Q: What surface does this minibinder cover on its target, an HTH arsR-type domain-containing protein from Bacteroidota?

A: A mostly helical one, with a few adjoining loops, where hydrophobic patches lie among charged side chains, many of them arginines. The structures and binding outcomes discussed here are all computer predictions, with nothing measured.

Q: The target's sequence is: MRKTKVTFDNEKLHVSCELMRALAHPLRLKILEFIDMNDCIHVNKIYNTLNLEQSITSQHLRILRLAGVVEANRDGKYIHYTINYDIVEKAKRAVNRFLGK

The 92-residue starting binder, our first baseline, is: SFRRRVRRLRRRLRRFLRRYFPDDEEARRLIDEAPDERLLNAAIEALLRLVRKYGFFGGNPAAMREFSELYDETVELKLAAMSPEELERLFQ

Modelled complex:
């Protein structure tokens, strides 16, 4: 097995940190769980069902979107969110280990 | 400095608990008894226990906002304390 000196791509390390920041948060994980259960959902259903302020919900969704965890898609005058499952699956174990689960 | 940020975080966590959860002795003990080098993990445990126990605080915007700020700072400090190798191992 090839022994690598500390050879982390600075961009890869940055992406890993961004994913951890985005996913290691209980409210953002709850939002993701809700989106997952509802198969593509409008933002107003998210904050109404979770009893959150719209501004707080939008802030958390923005964090998830900028980290690549969710995509925002315009459907007429509504915005709905879908999960990038490839990214979530790759990060899920790391997030649990980071949180001590 | 990192140590100063950790000590400041402990003070903010204590104030948060006094303000919103004065009767939760387990959360207070987790924060008070952890030495500085274990505070970040204790904070994560305490804050996650609060969400499990109380949900999202009855929708109280001030509590939610302060919780999120404290949690984000805790995660940021924990990430800052990890070597690149440690972070990579989490993803393996």
């Amino acid at each position: 097995m090839r022994k690598t000196k500390v050879t982390f791509d600075n961009e890869k390390l940055h992406v890993s940190c961004e994913l951890m920041r985005a996913l290691a948060h209980p409210l953002r994980l709850k939002i993701l769980e809700f989106i997952d259960m509802n198969d593509c959902i409008h933002v107003n259903k998210i904050y109404n069902t979770l009893n959150l302020e719209q501004s707080i919900t939008s802030q958390h969704l923005r964090i998830l979107r900028l980290a690549g965890v969710v995509e925002a898609n315009r459907d007429g005058k509504y915005i709905h969110y879908t999960i990038n499952y490839d990214i979530v699956e790759k990060a899920k174990r790391a997030v649990n280990r980071f949180l001590g689960k | 400095s990192f140590r100063r940020r950790v000590r400041r975080l402990r003070r903010r966590l204590r104030r948060f608990l006094r303000r919103y959860f004065p009767d939760d002795e387990e959360a207070r003990r987790l924060i008070d008894e952890a030495p500085d080098e274990r505070l970040l993990n204790a904070a994560i445990e305490a804050l996650l226990r609060l969400v499990r126990k109380y949900g999202f605080f009855g929708g109280n915007p001030a509590a939610m906002r302060e919780f999120s700020e404290l949690y984000d700072e805790t995660v940021e400090l924990k990430l800052a304390a990890m070597s690149p190798e440690e972070l990579e191992r989490l993803f393996q």

What happens on changing binder arginine 89 to lysine?

A: The edit is predicted to be harmless, and the baseline stays. This helix 5 residue hydrogen-bonds to target Arg97 through its backbone, which lysine can do just as arginine does.

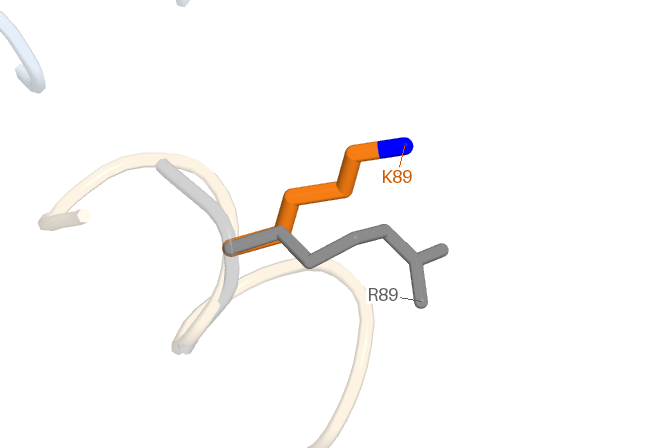
Arginine 89 to lysine, with the old side chain gray and the new orange; target residues, blue in close-ups, are too distant to appear here. Each close-up shows one of several predicted models, with close polar atoms joined by dashes; the text counts only contacts that most of the models share.

Q: What about valine 51 to arginine with leucine 90 to aspartate?

A: Predicted affinity falls sharply. In helix 3, Arg51 still rests on target Pro26 and adds Leu27. In helix 5, Asp90 forms a salt bridge with target Arg97 but leaves Phe98, and binder positions 89 and 90 both lose their backbone hydrogen bonds to Arg97. Placing charges against hydrophobic surface is probably costly, though neither edit can be blamed alone.

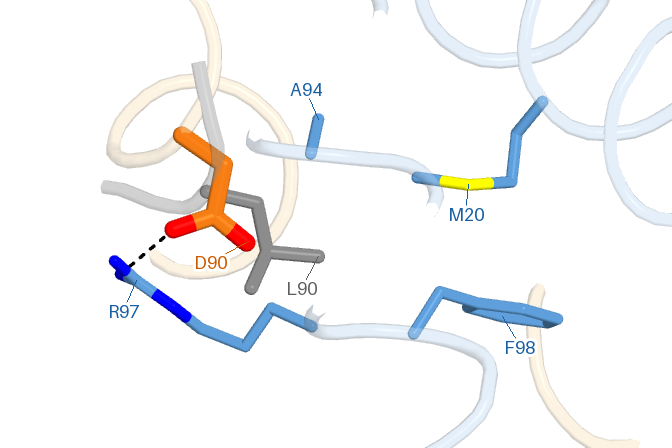
Leucine 90 to aspartate, with target Met20, Ala94, Arg97 and Phe98.

Q: And glutamate 88 to valine?

A: This variant scores level with the baseline. Glu88, in helix 5, has no stable partner on the target, and valine only grazes target Lys12 and Leu13, apparently burying too little surface to matter.

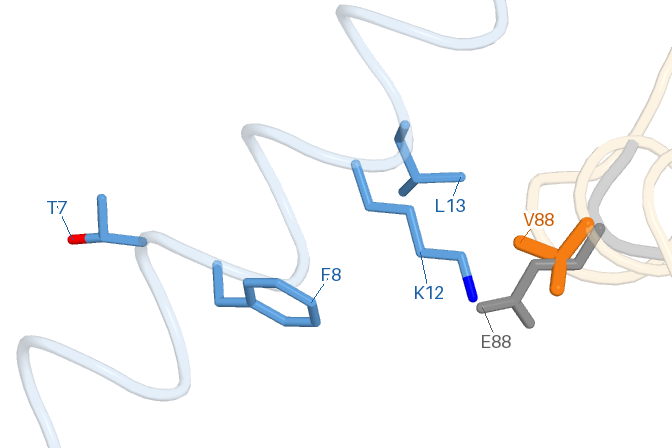
Glutamate 88 to valine, with target Thr7, Phe8, Lys12 and Leu13.

Q: How does leucine 77 to valine fare?

A: Predicted affinity hardly moves. Neither side chain at this helix 4 position engages the target. Elsewhere, binder Val51 slips off target Pro26 at no evident cost.

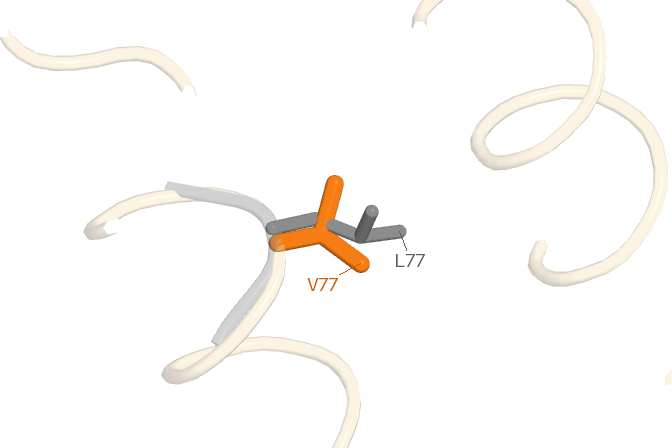
Leucine 77 to valine, with no target residue near enough to show.

Q: What does isoleucine 44 to valine do?

A: The calculation has no real preference. Ile44, in helix 3, only brushes target Phe98 and Leu99, and the shorter valine brushes just Leu99. Binder Leu79 gains contact with target Arg21, while binder Arg65 loses its salt bridge to target Glu53.

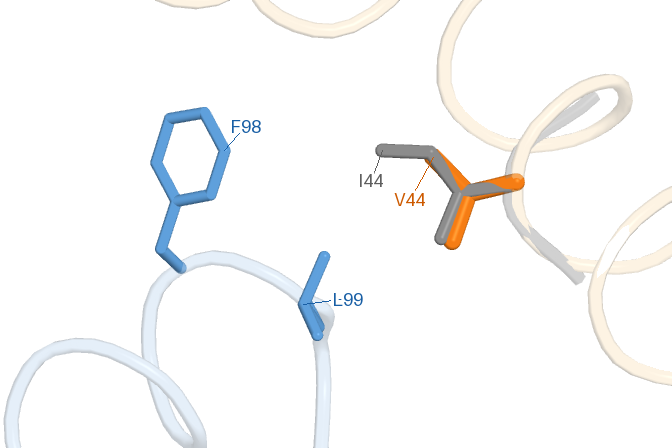
Isoleucine 44 to valine, with target Phe98 and Leu99.

Q: And glutamate 85 to valine?

A: It is expected to leave affinity about where it is. Neither residue makes a lasting target contact from this spot in helix 5, so removing the charge seems to matter little.

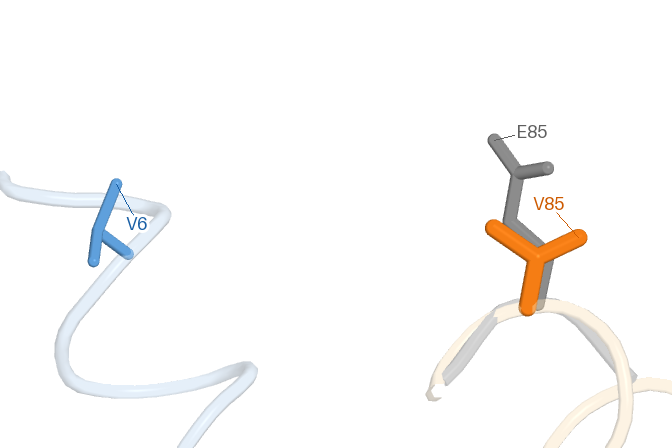
Glutamate 85 to valine, with target Val6.

Q: What comes of glutamate 88 to aspartate plus leucine 90 to lysine?

A: The pair scores below the baseline. Position 88 remains unengaged. Lys90 hydrogen-bonds to target Arg97 and lies against Phe98, but gives up Ala94, while binder Leu87 and Phe91 lose target Ser16 and Ala91, respectively. Lysine may fill this hydrophobic site less well than leucine, although the variant does not isolate it.

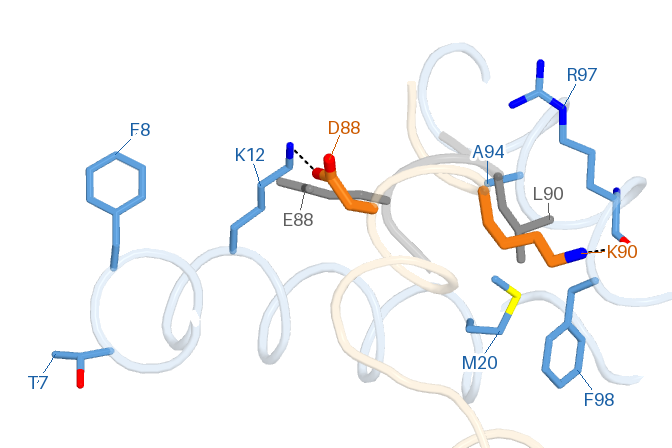
Leucine 90 to lysine and glutamate 88 to aspartate, with target residues including Phe8, Ala94, Arg97 and Phe98.

Q: How about proline 61 to arginine with phenylalanine 91 to leucine?

A: Together they are predicted to be harmless, with no gain. Arg61, in helix 4, adds a salt bridge to target Glu53, but binder Arg65 loses its own, and the bridge from binder Asp72 to target Arg28 also goes. In helix 5, Leu91 keeps target Ser16 and Met20, trading Ala91 and Ala94 for Val15 and Cys17. The gains and losses may cancel.

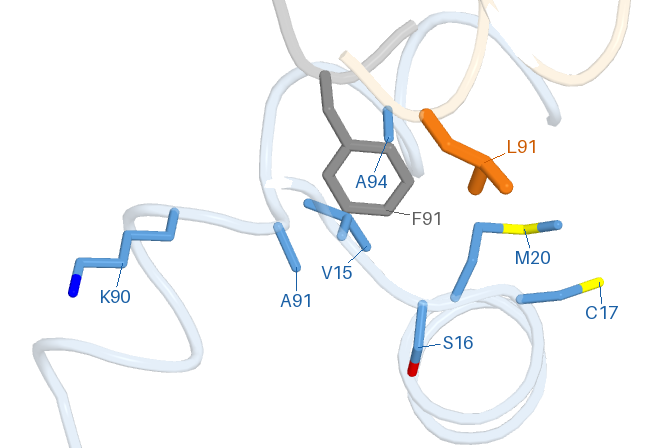
Phenylalanine 91 to leucine, with target residues including Val15, Ser16, Cys17 and Met20.

Q: And leucine 90 to phenylalanine with phenylalanine 91 to histidine?

A: The calculation strongly disfavors this variant. The original pair covers a largely hydrophobic patch that includes target Met20, Ala94 and Phe98. The variant cannot be placed reliably on the target, so its contacts are unknown. A bulkier residue beside a more polar one might fit poorly, but that is conjecture.

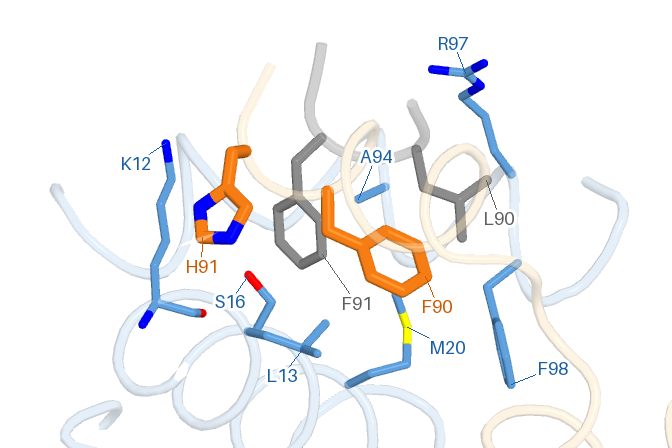
Leucine 90 to phenylalanine and phenylalanine 91 to histidine, overlaid on the baseline's pose near target Ser16, Met20, Ala94 and Phe98.

Q: What of glutamate 76 to histidine and leucine 79 to methionine?

A: Predicted affinity is essentially unchanged. In helix 4, His76 gives up the salt bridge to target Arg21 and scarcely reaches it. The flexible Met79 keeps target Met20 and Phe98 and adds Cys17 and Arg21, which may compensate, or the bridge may simply be worth little.

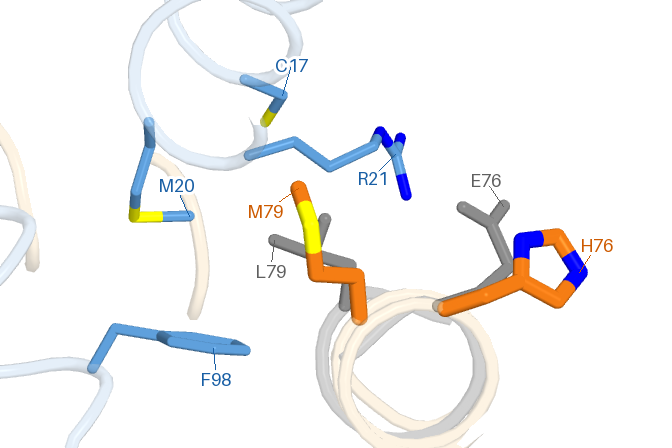
Leucine 79 to methionine and glutamate 76 to histidine, with target Cys17, Met20, Arg21 and Phe98.

Q: And proline 84 to alanine?

A: It scores alongside the baseline, which is still the starting design. Alanine, also small and nonpolar, preserves proline's contact from helix 5 to target Leu13.

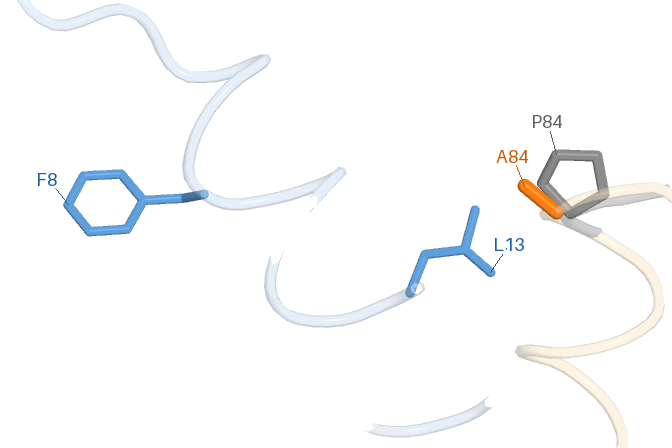
Proline 84 to alanine, with target Phe8 and Leu13.

Q: What about methionine 64 to glutamine with glutamate 76 to leucine?

A: Predicted affinity rises, and both helix 4 edits enter the baseline. Where Met64 leans on target Leu27, Gln64 lies against Leu52 and hydrogen-bonds to the backbone of Asn51 and Glu53. An amide suits a loop whose backbone groups are free to take partners. Leu76 stays against target Arg21 without the salt bridge, and binder Ser68 gains a backbone hydrogen bond to target His25. The new bonds are a plausible cause, but the credit belongs to the pair.

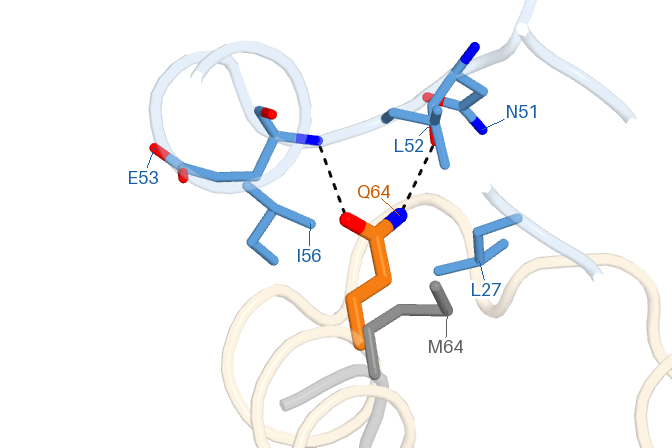
Methionine 64 to glutamine, with target Leu27, Asn51, Leu52, Glu53 and Ile56.

Q: How does proline 84 to valine compare?

A: It is predicted to be helpful and is carried forward. The contacts do not explain why, since valine touches target Leu13 more lightly than proline does. Merely removing proline seems insufficient too, given that alanine makes no difference on the earlier baseline.

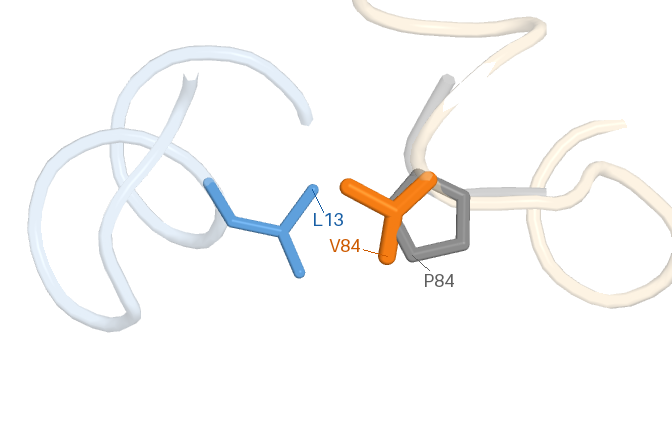
Proline 84 to valine, with target Leu13.

Q: What happens with phenylalanine 91 to glutamate?

A: The calculation rates it about even, so Phe91 stays. The ring sits against target Ser16, Met20 and Ala94, whereas glutamate shifts to Leu13 and Val15 and hydrogen-bonds to the backbone of His14 and Val15. Near the binder's end, this residue may be mobile enough to exchange hydrophobic packing for polar bonds.

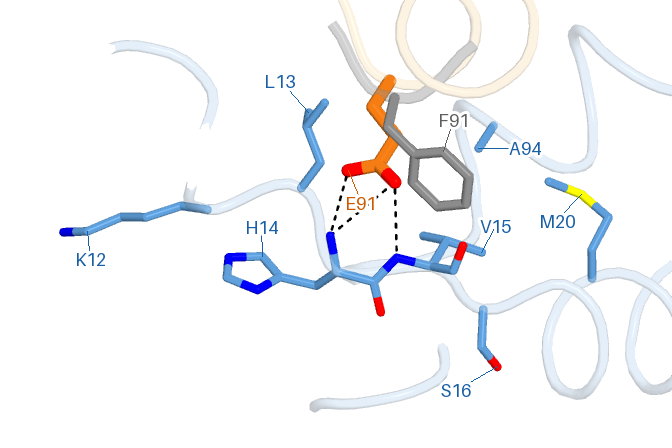
Phenylalanine 91 to glutamate, with target residues including Leu13, His14, Val15 and Met20.

Q: And methionine 82 to threonine with phenylalanine 91 to glutamine?

A: These are expected to reduce affinity greatly. Met82, in the loop between helices 4 and 5, rests on target Phe98, which the shorter threonine hardly reaches. Gln91 bonds to the backbone of target His14 and Val15, much as the tolerated glutamate does. That points toward the loss of methionine, though only by inference.

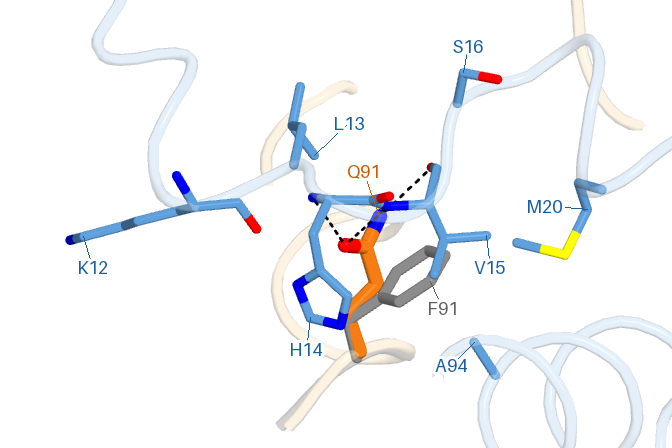
Phenylalanine 91 to glutamine, with target residues including Leu13, His14, Val15 and Met20.

Q: What does tyrosine 71 to isoleucine do?

A: It is predicted to be harmful. From helix 4, Tyr71 covers target Ala24, His25 and Pro26 and hydrogen-bonds to the Ala24 backbone. Isoleucine retains only His25 and Pro26. Its short, beta-branched shape may fit this surface poorly.

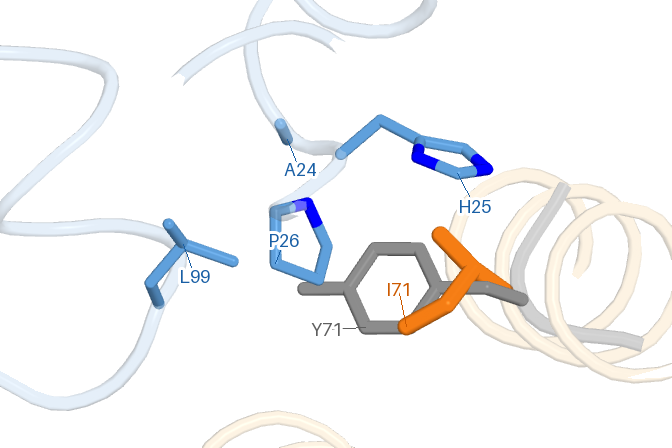
Tyrosine 71 to isoleucine, with target Ala24, His25, Pro26 and Leu99.

Q: How about valine 75 to aspartate with leucine 76 to aspartate?

A: The variant is disfavored by the calculation. In helix 4, Asp75 keeps target Phe98 but loses Arg21, Asp76 forms a salt bridge with that arginine, and binder Tyr71 loses its packing against target Ala24. The bridge may not repay putting a charge beside an aromatic ring, and aspartate is also a poor helix former.

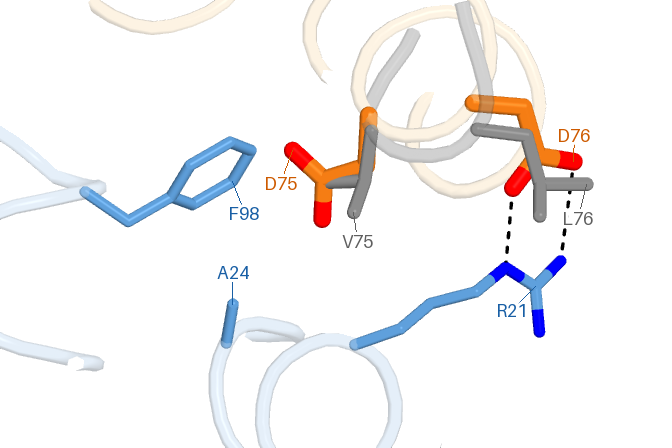
Valine 75 to aspartate and leucine 76 to aspartate, with target Arg21, Ala24 and Phe98.

Q: And tyrosine 71 to methionine?

A: This scores above the baseline and replaces it. Like isoleucine, methionine keeps target His25 and Pro26 and loses Ala24, so the tyrosine's hydrogen bond appears dispensable. Here, though, binder Leu48 also gains target Leu99, and binder Val51 gains target Leu27. A flexible, unbranched chain may let helix 3 settle closer.

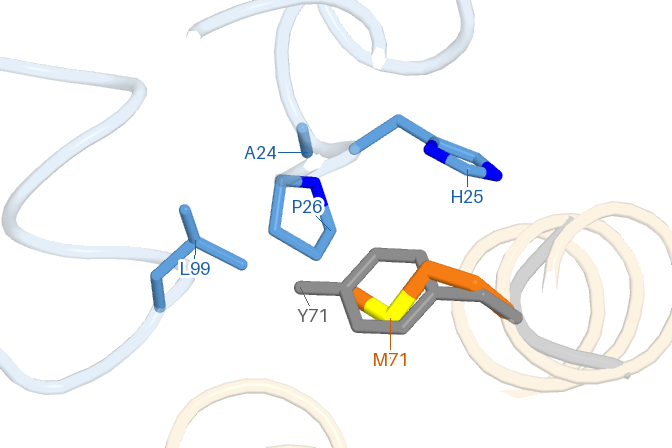
Tyrosine 71 to methionine, with target Ala24, His25, Pro26 and Leu99.

Q: What about leucine 48 to phenylalanine?

A: Predicted affinity holds steady, and leucine stays. Both side chains reach target Pro26 and Leu99 from helix 3. The larger ring adds Leu29 without evident benefit.

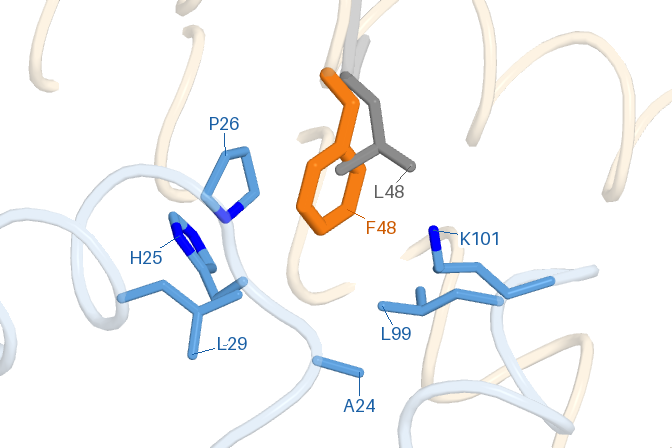
Leucine 48 to phenylalanine, with target residues including Pro26, Leu29 and Leu99.

Q: Which design comes out best overall?

A: The one combining methionine 64 to glutamine, tyrosine 71 to methionine, glutamate 76 to leucine and proline 84 to valine. It scores far above the start, and its interface is predicted with confidence.

Its sequence is: SFRRRVRRLRRRLRRFLRRYFPDDEEARRLIDEAPDERLLNAAIEALLRLVRKYGFFGGNPAAQREFSELMDETVLLKLAAMSVEELERLFQ

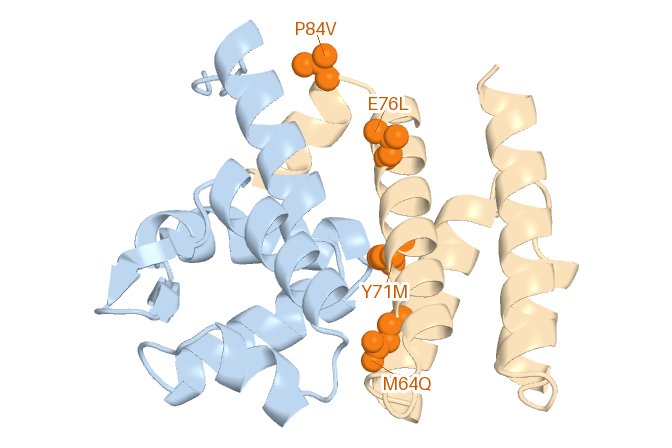
The final complex, with the target pale blue, the binder pale orange and the side chains that differ from the start as orange spheres.

Q: So what does this target want from a binder?

A: The predictions favor hydrophobic cover over two areas. Binder Leu48, Val51, Phe56, Phe67 and Met71 gather around target Pro26 and Leu27, while binder Val75, Leu79, Met82 and Leu90 surround target Phe98. Polar links complete the modelled interface: binder Gln64 bonds to the target's loop backbone, binder Arg65 and Asp72 pair with target Glu53 and Arg28, and the backbone of the binder's tail holds target Arg93 and Arg97.

Among the binder side chains compared, the calculation prefers flexible methionine at 71, valine at 84, and glutamine at 64 together with leucine at 76. It tolerates the single edits at 44, 48, 77, 85, 88, 89 and 91. It disfavors isoleucine at 71 and every variant that replaces Val75, Met82 or Leu90, though each of those carries a second edit. Above all, the predictions argue against trading the nonpolar side chains around target Phe98 for charged or polar ones, even when a new salt bridge comes with the trade.